Stepwise mutation of a nanobody against the sigma-70 region 2 domain from Deinococcus cellulosilyticus

A lysine beside a pair of glutamates is the most distinctive feature of this site: a small charged patch at the edge of an otherwise largely nonpolar helical surface. The target is an RNA polymerase sigma-70 region 2 domain-containing protein from Deinococcus cellulosilyticus, and the binder is a nanobody. All structures and outcomes below are computed, the effect of each mutation being judged from modelled interfaces and not by experiment. Whether any of these designs really binds is unknown.

Target sequence: MWQVKTKNTIEMNNPHVLDLQYLHATYGSKVLTLATLLVGDKQVAEELMVNTFVEVHQKWHTFDPQQQDIQTFILQVTHRLCLKYLSQQRERPTLQVKWDAKQGRFVKNPS

Starting nanobody: EVQLVESGGGVVQPGGSLRLSCVASRITVSLEIMAWYRQTPGNQRDWLATIFSTGFTFYADSVKGRFTVSRDNAKNTVYLQMNSLRPEDTALYYCRDIITDYWGQGTLVTVSS

Computed backbone of the complex, before any changes:
């Protein structure tokens, strides 16, 4: 369990102890809200919320509470993962169409 | 090289239960974070549940309360217990090792009268 005693005590026991249950209980709704706002799809946002805590788990050893507060660390992960997801959606194959003036409609561009 | 193999799929009636298994058969360098997904034809894979090596779990709202993910570290196995199954749960079910990004081949679940 992550023990948060006071703002000024290093006895938070944080550097090597990760309490994902506590972090999810404390920040999960903010993460999900941010992800939902960014990607618009609740089911995708739920996965991105979990992926946030996956990355927090993987990178916990890099977190320094003296340089960055925990909420900022977590929400920056969320923001980056949402932007990555959105970037991948823009890279999906584009159906190429062109205007055919003789037919007055769009037609598939031969590749 | 990690190989993930799902099993336990089959045909069940609505309201039934199935337990899926996902076994890692070679290197277990990861198995720290395992997840279940499902896919229907013409759609992307949908995330269902994730389990950490510590036992902590996450569920998609669509399956929360009906599906339970668990693990047996001695057997390098992750399970998905599926209860109160409905026709819309019909899909190909995959496990995934999140750290290594390996996927299994999938096991088919059909919920049908």
């Amino acid at each position: 369990m992550w023990q948060v005693k006071t703002k000024n005590t290093i006895e938070m026991n944080n550097p090597h102890v990760l309490d994902l249950q506590y972090l999810h209980a404390t920040y999960g709704s903010k993460v999900l809200t941010l992800a939902t706002l960014l990607v618009g799809d609740k089911q995708v946002a739920e996965e991105l919320m979990v992926n946030t805590f996956v990355e927090v788990h993987q990178k916990w050893h890099t977190f320094d509470p003296q340089q960055q507060d925990i909420q900022t660390f977590i929400l920056q992960v969320t923001h980056r993962l949402c932007l990555k997801y959105l970037s991948q959606q823009r890279e999906r194959p584009t159906l190429q169409v062109k205007w055919d003036a003789k037919q007055g409609r769009f037609v598939k561009n031969p590749s | 090289e990690v190989q993930l193999v799902e099993s336990g799929g089959g045909v069940v009636q609505p309201g039934g239960s199935l337990r899926l298994s996902c076994v890692a058969s070679r290197i277990t360098v990861s198995l720290e974070i395992m997840a279940w997904y499902r896919q229907t034809p013409g759609n992307q894979r949908d995330w269902l549940a994730t389990i950490f090596s510590t036992g902590f779990t996450f569920y998609a709202d669509s399956v929360k309360g009906r599906f339970t993910v668990s693990r047996d570290n001695a057997k390098n196995t992750v399970y998905l217990q599926m209860n109160s199954l409905r026709p819309e749960d019909t899909a190909l079910y995959y496990c995934r090792d999140i750290i290594t990004d390996y996927w299994g081949q999938g096991t088919l679940v059909t919920v049908s009268s």

Numbering runs sequentially along each chain, so nanobody positions may differ from standard antibody schemes. The lysine is target Lys42, and its acidic neighbors are Glu46 and Glu47. In the starting model, binder Asp61 forms a salt bridge with Lys42, although it also lies close to the like charge of Glu46. Binder Tyr37 hydrogen-bonds to Glu47, and binder Trp47 lies over Glu46, Glu47 and Val50. Beyond this patch, the CDR2 residues Thr50, Phe52, Phe56 and Phe58 cover a surface that includes target Leu20, His24, Val50, Phe53 and Val54. Ile33 in CDR1 meets Val54, and Ile99 in CDR3 rests on Gln58. Each step below is compared with the baseline, the best design so far.

Step 1. The mutations are Ile33→Lys + Phe56→Leu + Ile99→Val. In the baseline, Ile33 (CDR1) touches target Val54, Phe56 (CDR2) covers Leu20, Gln21 and His24, and Ile99 (CDR3) meets Gln58. The variant comes out far behind in the prediction, and the baseline stands. The model gives no dependable placement, so new contacts cannot be read. Setting a charged lysine against nonpolar Val54 may contribute, but the three changes cannot be separated.

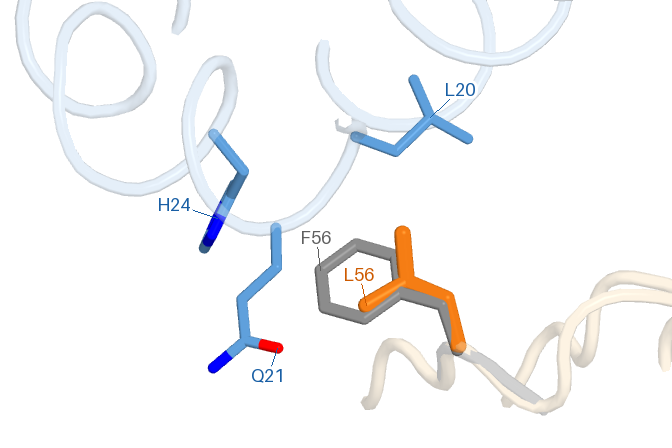
Close-up of Phe56→Leu, with the variant laid onto the earlier design's pose: old side chain gray, new one orange, and target Leu20, Gln21 and His24 blue. Here and below, any dashes link polar atoms that lie close in one sampled model; the discussion ignores those that don't recur across predictions.

Step 2. Here the baseline receives Thr50→Phe + Phe56→Trp + Ile99→Asp. Thr50, in CDR2, contacts target Val50; Phe56 covers Leu20, Gln21 and His24; Ile99 lies against Gln58. The triple mutant scores far below the baseline, which is kept. Its interface is too uncertain to assign contacts. Two larger aromatic groups may crowd CDR2, though Asp99 changes at the same time and could matter as much.

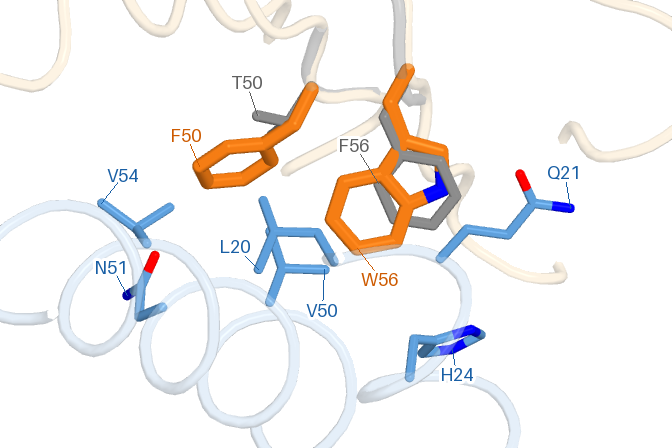
Close-up of Phe56→Trp and Thr50→Phe, with the variant laid onto the earlier design's pose, near target Leu20, Gln21, His24, Val50, Asn51 and Val54.

Step 3. The set is Phe52→Met + Arg96→Lys + Ile99→Phe. Phe52, in CDR2, packs against target Leu20, Val54 and His57. Arg96, in CDR3, only grazes Glu47, while Ile99 touches Gln58. In silico, the variant underperforms by a wide margin and is not carried forward. No trustworthy pose emerges. Arg96→Lys preserves the positive charge, so the loss of the aromatic ring at 52 or the added bulk at 99 seems a likelier source of trouble.

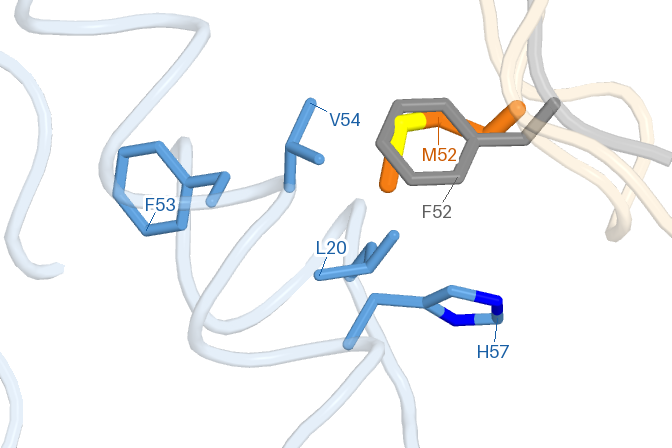
Close-up of Phe52→Met, with the variant laid onto the earlier design's pose, near target Leu20, Phe53, Val54 and His57.

Step 4. Phe52→Trp + Arg96→Glu are introduced together. Phe52 again starts from its contacts with Leu20, Val54 and His57, and Arg96 from its slight contact with Glu47. The pair falls far short of the baseline in the computed ranking, so the baseline remains. The new side chains cannot be placed with confidence. Replacing a positive charge with a negative one near Glu47 would be expected to cause repulsion, but the larger ring at 52 is an equally open explanation.

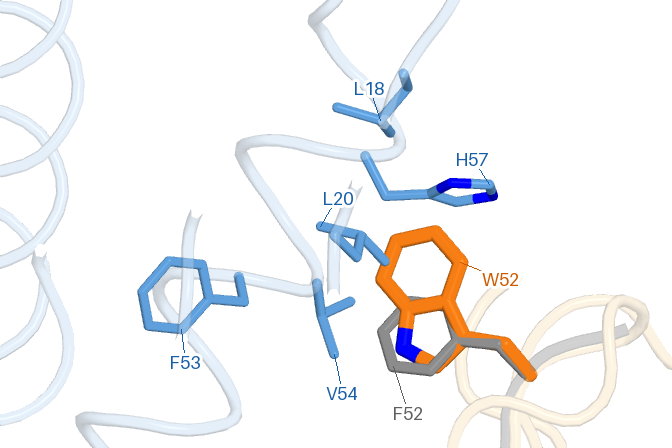
Close-up of Phe52→Trp, with the variant laid onto the earlier design's pose, near target Leu18, Leu20, Phe53, Val54 and His57.

Step 5. Phe58→Trp + Ile99→Leu are tested. Phe58, at the end of CDR2, contacts target His24, Val50 and Phe53; Ile99 contacts Gln58. This variant comes out far behind in the prediction and is set aside. Its modelled interface is not reliable enough to describe. Tryptophan is bulkier than phenylalanine and may not fit at 58, whereas isoleucine and leucine are close in size and polarity.

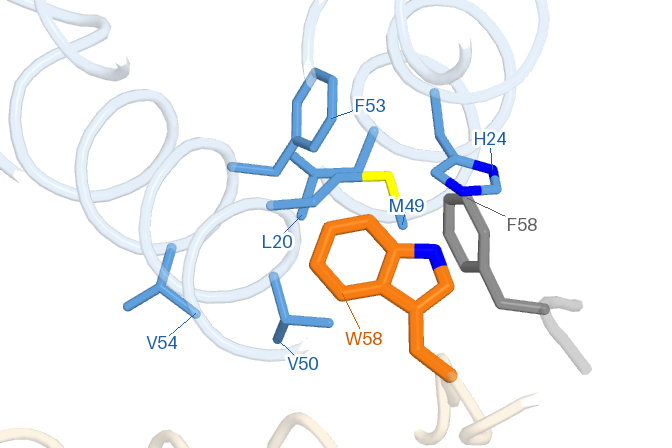
Close-up of Phe58→Trp near target Leu20, His24, Met49, Val50, Phe53 and Val54.

Step 6. Ile33→Leu is made alone. The CDR1 isoleucine sits against target Val54. The variant scores far below the baseline, which is retained. Where Leu33 would settle is unclear from the model. Size and polarity hardly change, so the contacts do not explain so large a predicted loss; the different branching of the two side chains is one possibility.

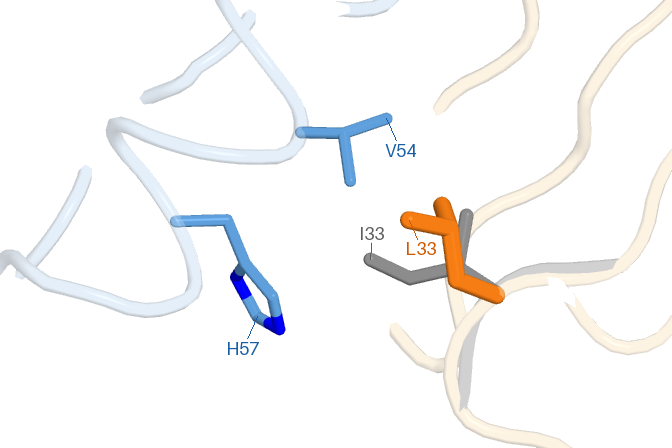
Close-up of Ile33→Leu, with the variant laid onto the earlier design's pose, near target Val54 and His57.

Step 7. Thr50→Ile is also a single mutation. Thr50 makes a small CDR2 contact with target Val50. The change underperforms strongly in silico, leaving the baseline in place. No firm contacts can be given for Ile50. A nonpolar side chain might have been expected to suit Val50, so the result suggests that there is little room for extra bulk here.

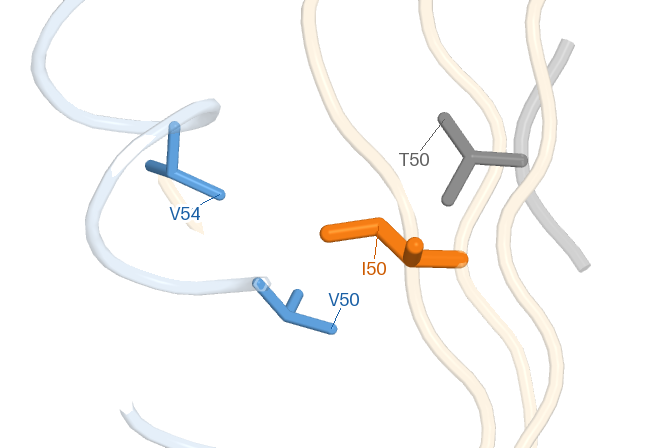
Close-up of Thr50→Ile near target Val50 and Val54.

Step 8. The mutations are Phe52→Tyr + Phe56→Ala, both in CDR2. Phe52 covers target Leu20, Val54 and His57, while Phe56 covers Leu20, Gln21 and His24. Together they come out far behind in the prediction, and neither is kept. The pose is unresolved. Alanine removes most of the nonpolar surface at 56, a plausible cause, but the hydroxyl added at 52 cannot be excluded.

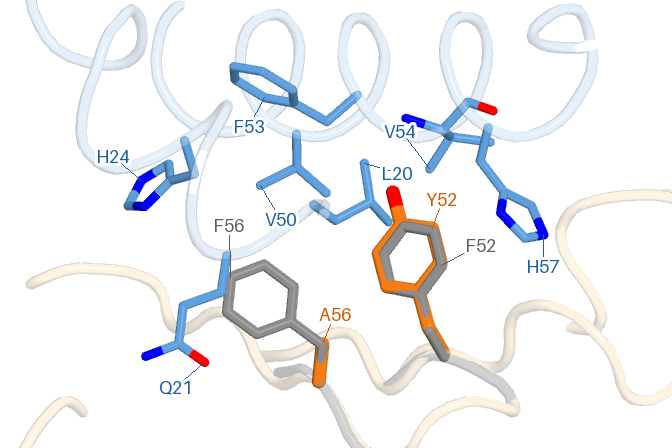
Close-up of Phe52→Tyr and Phe56→Ala, with the variant laid onto the earlier design's pose, near target Leu20, Gln21, His24, Val50, Phe53, Val54 and His57.

Step 9. Phe52→Ser + Phe58→Tyr + Ile99→Phe are combined. Phe52 starts on Leu20, Val54 and His57, Phe58 on His24, Val50 and Phe53, and Ile99 on Gln58. The combination scores far below the baseline, which continues unchanged. Its contacts cannot be trusted. Small, polar serine offers little to the nonpolar surface that Phe52 covers, but the design does not show which mutation does the damage.

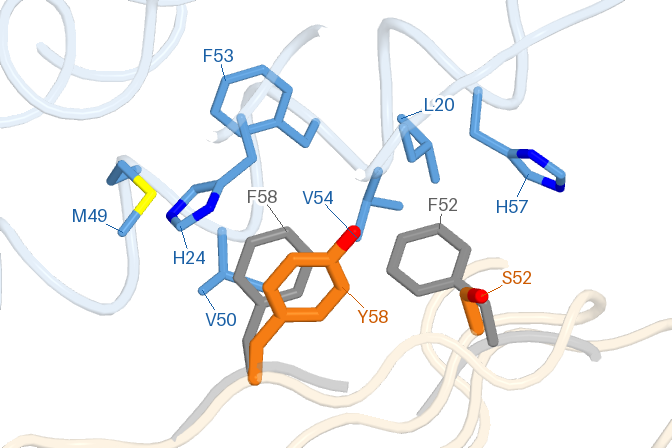
Close-up of Phe58→Tyr and Phe52→Ser, with the variant laid onto the earlier design's pose, near target Leu20, His24, Met49, Val50, Phe53, Val54 and His57.

Step 10. Thr54→Ser + Ile99→Leu are introduced. Thr54, in CDR2, has no lasting target contact; Ile99 meets Gln58. The pair comes out ahead in the prediction by a clear margin and becomes the new baseline. Leu99 still contacts Gln58, Ser54 remains free of the target, and the pose shifts. The listed contacts do not explain the gain. Both changes are conservative, and neither can be credited alone.

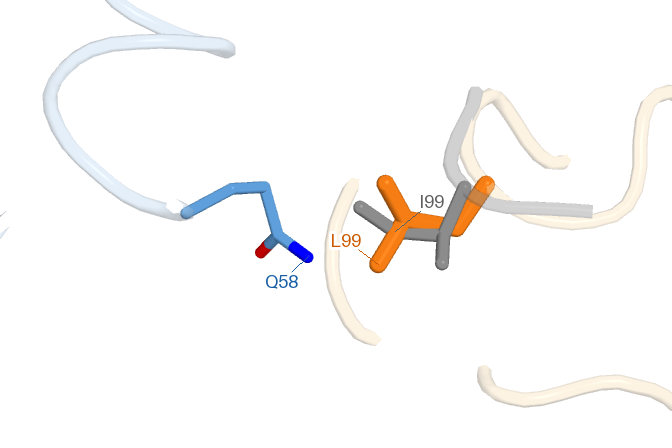
Close-up of Ile99→Leu near target Gln58.

Step 11. The new baseline takes Ser54→Tyr + Leu99→Tyr. Ser54 has no steady partner, and Leu99 touches target Gln58. The double mutant underperforms by a wide margin in silico and is dropped. Tyr54 now reaches His57, while Tyr99 hydrogen-bonds to His57 and keeps Gln58; elsewhere, binder Leu108 touches target Phe106. The pose moves, and these added contacts do not account for the loss. The cost of fitting two bulky rings is one possible reason.

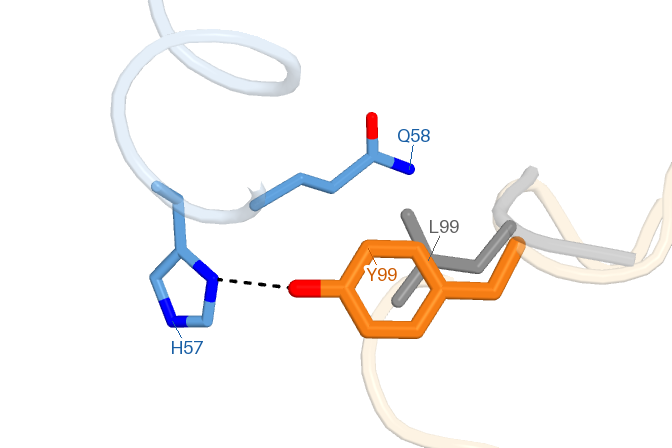
Close-up of Leu99→Tyr, with the old binder laid onto the new pose, near target His57 and Gln58.

Step 12. The mutations are Phe52→Leu + Leu99→Lys. Phe52 lies on target Leu20, Val54 and His57, and Leu99 on Gln58. The variant falls far below the baseline in the computed ranking, so both original residues stay. The model offers no clear view of the replacements. Leucine keeps position 52 nonpolar but loses the aromatic ring, while lysine adds a charge at 99; either may contribute.

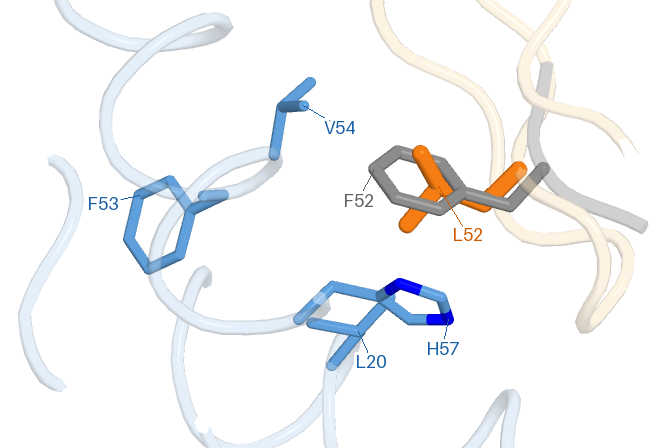
Close-up of Phe52→Leu, with the variant laid onto the earlier design's pose, near target Leu20, Phe53, Val54 and His57.

Step 13. Phe58→Pro is made alone. In the current pose, Phe58 touches target His24, Met49, Val50 and Phe53. The mutation outperforms the baseline in silico by a clear margin and is carried forward. Pro58 keeps only the Val50 contact, while binder Phe52 gains one with Phe53. Fewer contacts at 58 accompany a better prediction, so contact number is not the explanation; a compact, rigid residue may simply suit this position better than a large ring.

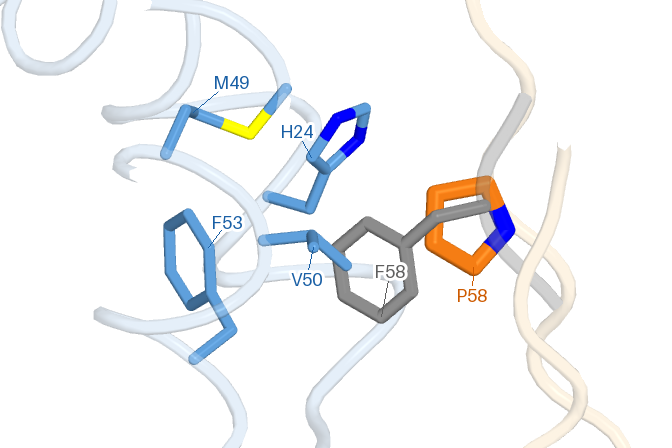
Close-up of Phe58→Pro near target His24, Met49, Val50 and Phe53.

Step 14. Pro58→Glu + Ile98→Asn are tested. Pro58 rests on target Val50, and Ile98, in CDR3, on Val54. The pair comes out far behind in the prediction, and the baseline holds. The nanobody adopts a different pose: Glu58 hydrogen-bonds to His79, and Asn98 makes only marginal contact with Leu34, Leu37 and Leu38. Replacing two nonpolar side chains with polar ones probably weakens the original packing, though their effects are not separated.

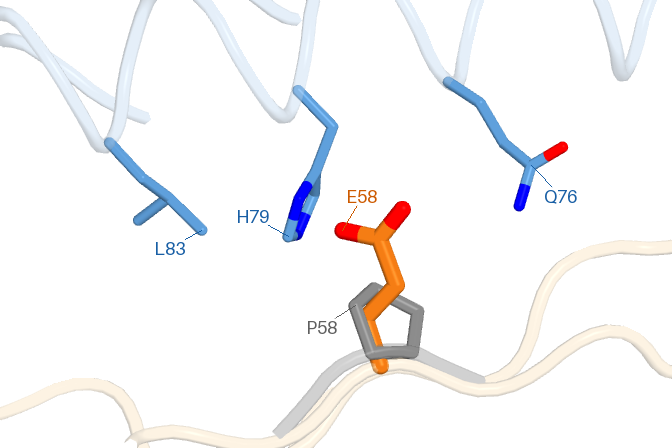
Close-up of Pro58→Glu, with the old binder laid onto the new pose, near target Gln76, His79 and Leu83.

Step 15. Ile27→Tyr + Ser30→Thr + Ile98→Val are combined. Ile27 and Ser30, both in CDR1, have no steady target contact; Ile98 meets Val54. The variant scores clearly above the baseline and replaces it. Val98 keeps the Val54 contact, and Tyr27 and Thr30 remain away from the target. The pose shifts, and the unchanged binder residue Glu32 gains a hydrogen bond to His57. That polar contact may help, but the gain belongs to the set, not to any one mutation.

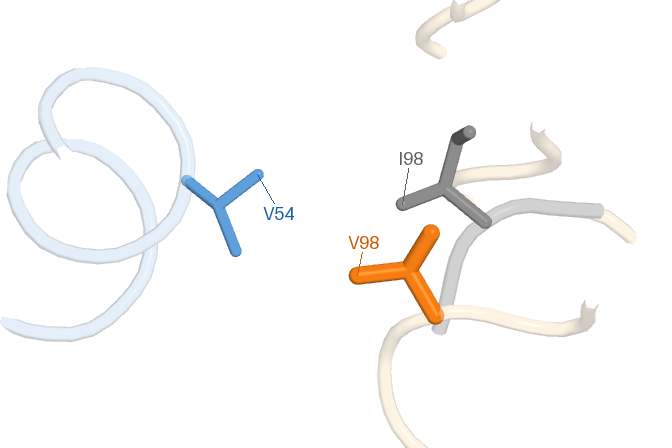
Close-up of Ile98→Val near target Val54.

Step 16. The mutations are Thr50→Arg + Phe56→Tyr + Arg96→Tyr. Thr50 contacts target Val50, Phe56 covers Leu20, Gln21 and His24, and Arg96 makes only slight contact with Glu47. The variant underperforms heavily in silico and is rejected. Its interface cannot be read reliably. A long, charged arginine is a poor match for nonpolar Val50, a plausible but unisolated cause.

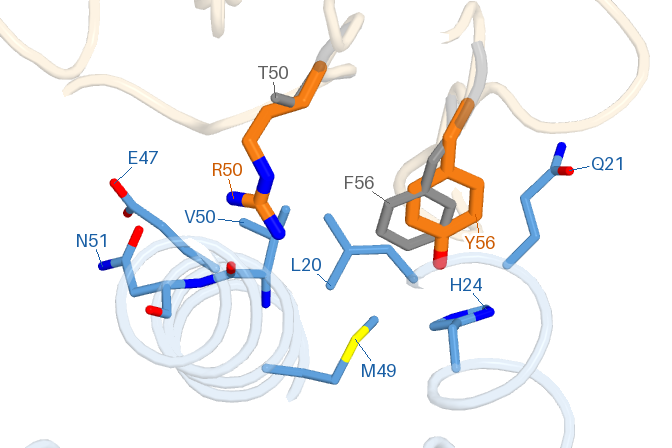
Close-up of Phe56→Tyr and Thr50→Arg, with the variant laid onto the earlier design's pose, near target Leu20, Gln21, His24, Glu47, Met49, Val50 and Asn51.

Step 17. Phe52→Val + Leu99→Thr are introduced. Phe52 now touches target Leu20 and Val54, and Leu99 touches Gln58. The pair comes out far behind in the prediction, so the baseline remains. Val52 retains only Leu20, and Thr99 has no steady contact. As the pose shifts, Glu32 loses its hydrogen bond to His57, Ile33 its contact with His57, and Asp61 its packing on Lys42; binder Gln39 gains Leu95. Smaller side chains probably cover less of the surface.

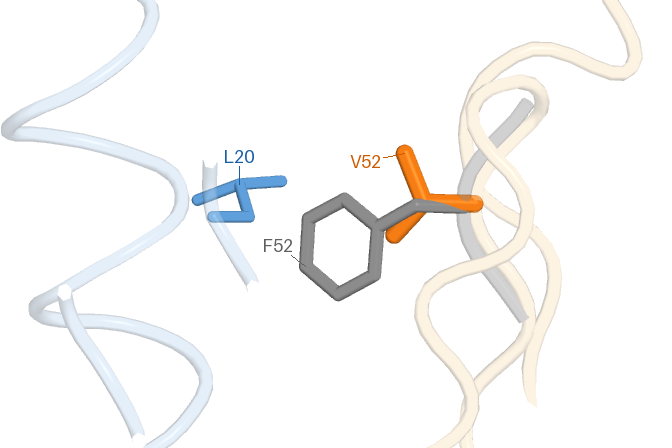
Close-up of Phe52→Val, with the old binder laid onto the new pose, near target Leu20.

Step 18. The mutations are Phe56→Met + Pro58→Tyr. Phe56 covers target Leu20, Gln21 and His24; Pro58 contacts Val50. The variant scores far below the baseline and is not adopted. Met56 keeps only Gln21, while Tyr58 meets His24 and Val50. The binder shifts: the Trp47 backbone hydrogen-bonds to Gln43 and Ala60 touches Gln43, but the Glu32 and Ile33 contacts with His57 and the Asp61 packing on Lys42 disappear. Loss of the ring at 56 and added bulk at 58 are both possible causes.

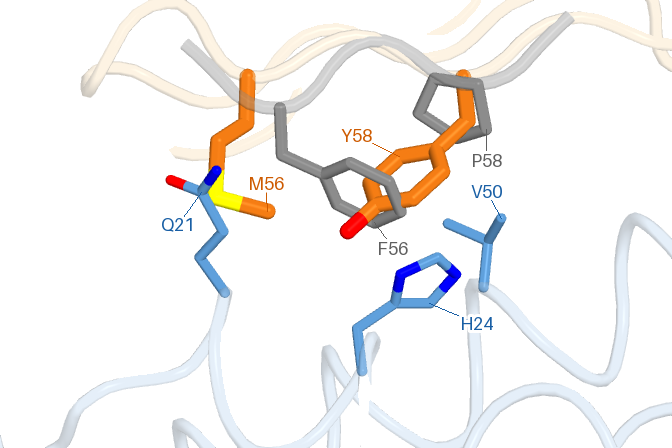
Close-up of Phe56→Met and Pro58→Tyr, with the old binder laid onto the new pose, near target Gln21, His24 and Val50.

Step 19. Tyr27→Ile + Glu32→Asp + Phe56→Ile are combined. Tyr27 has no steady target contact, Glu32 hydrogen-bonds to and packs against His57, and Phe56 covers Leu20, Gln21 and His24. The triple mutant underperforms by a wide margin in silico, and the baseline is retained. Its contacts remain undetermined. Asp32 keeps the negative charge but is shorter, and Ile56 lacks the aromatic ring; either could weaken the interface.

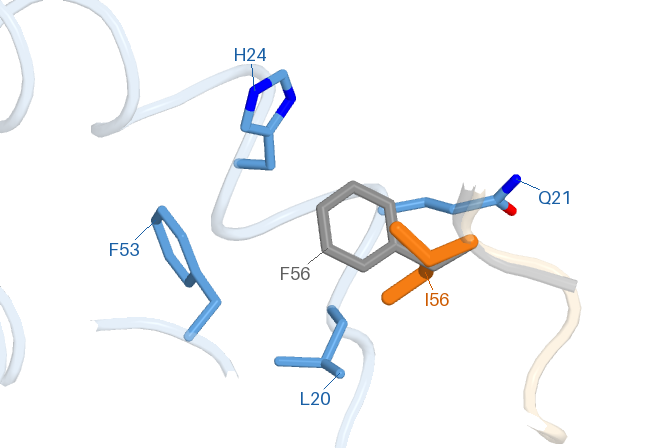
Close-up of Phe56→Ile, with the variant laid onto the earlier design's pose, near target Leu20, Gln21, His24 and Phe53.

The best design overall is therefore the one established in step 15. It carries Ile27→Tyr, Ser30→Thr, Thr54→Ser, Phe58→Pro, Ile98→Val and Ile99→Leu, and scores far above the starting nanobody, with a confidently modelled interface.

Final nanobody: EVQLVESGGGVVQPGGSLRLSCVASRYTVTLEIMAWYRQTPGNQRDWLATIFSSGFTPYADSVKGRFTVSRDNAKNTVYLQMNSLRPEDTALYYCRDVLTDYWGQGTLVTVSS

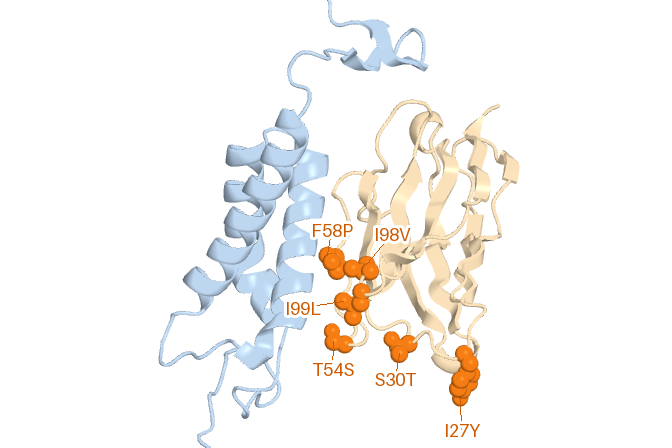
The whole final complex, with the target pale blue, the binder pale orange and the side chains that differ from the start shown as orange spheres.

What this target wants from a binder, as far as the predictions go, is a nonpolar CDR2 and CDR3 surface beside a few well-placed polar groups. At binder positions 52 and 56, they favor phenylalanine over target Leu20 and its neighbors. Every replacement tried at either position, whether smaller, larger or more polar, belongs to a losing variant, but always alongside other mutations, so the preference is consistent without being isolated.

The single mutations speak more clearly. Position 33 favors isoleucine over leucine, position 50 favors threonine over isoleucine, and position 58 favors compact proline over phenylalanine. At 98, valine or isoleucine against Val54 appears suitable. At 99, leucine and isoleucine both occur in successful baselines; aromatic, charged and smaller replacements occur only in losing combinations.

Around the charged patch, the models support keeping Asp61 for Lys42, Tyr37 for Glu47 and Trp47 for Glu46, Glu47 and Val50, although none of the three is mutated here. Glu32 toward His57 also looks useful. It seems prudent to avoid new negative charge near Glu47, bulk at 50 and large rings at 58. Above all, extra contacts are no guarantee: the predictions favor Pro58 with fewer of them and disfavor the tyrosine pair of step 11 with more.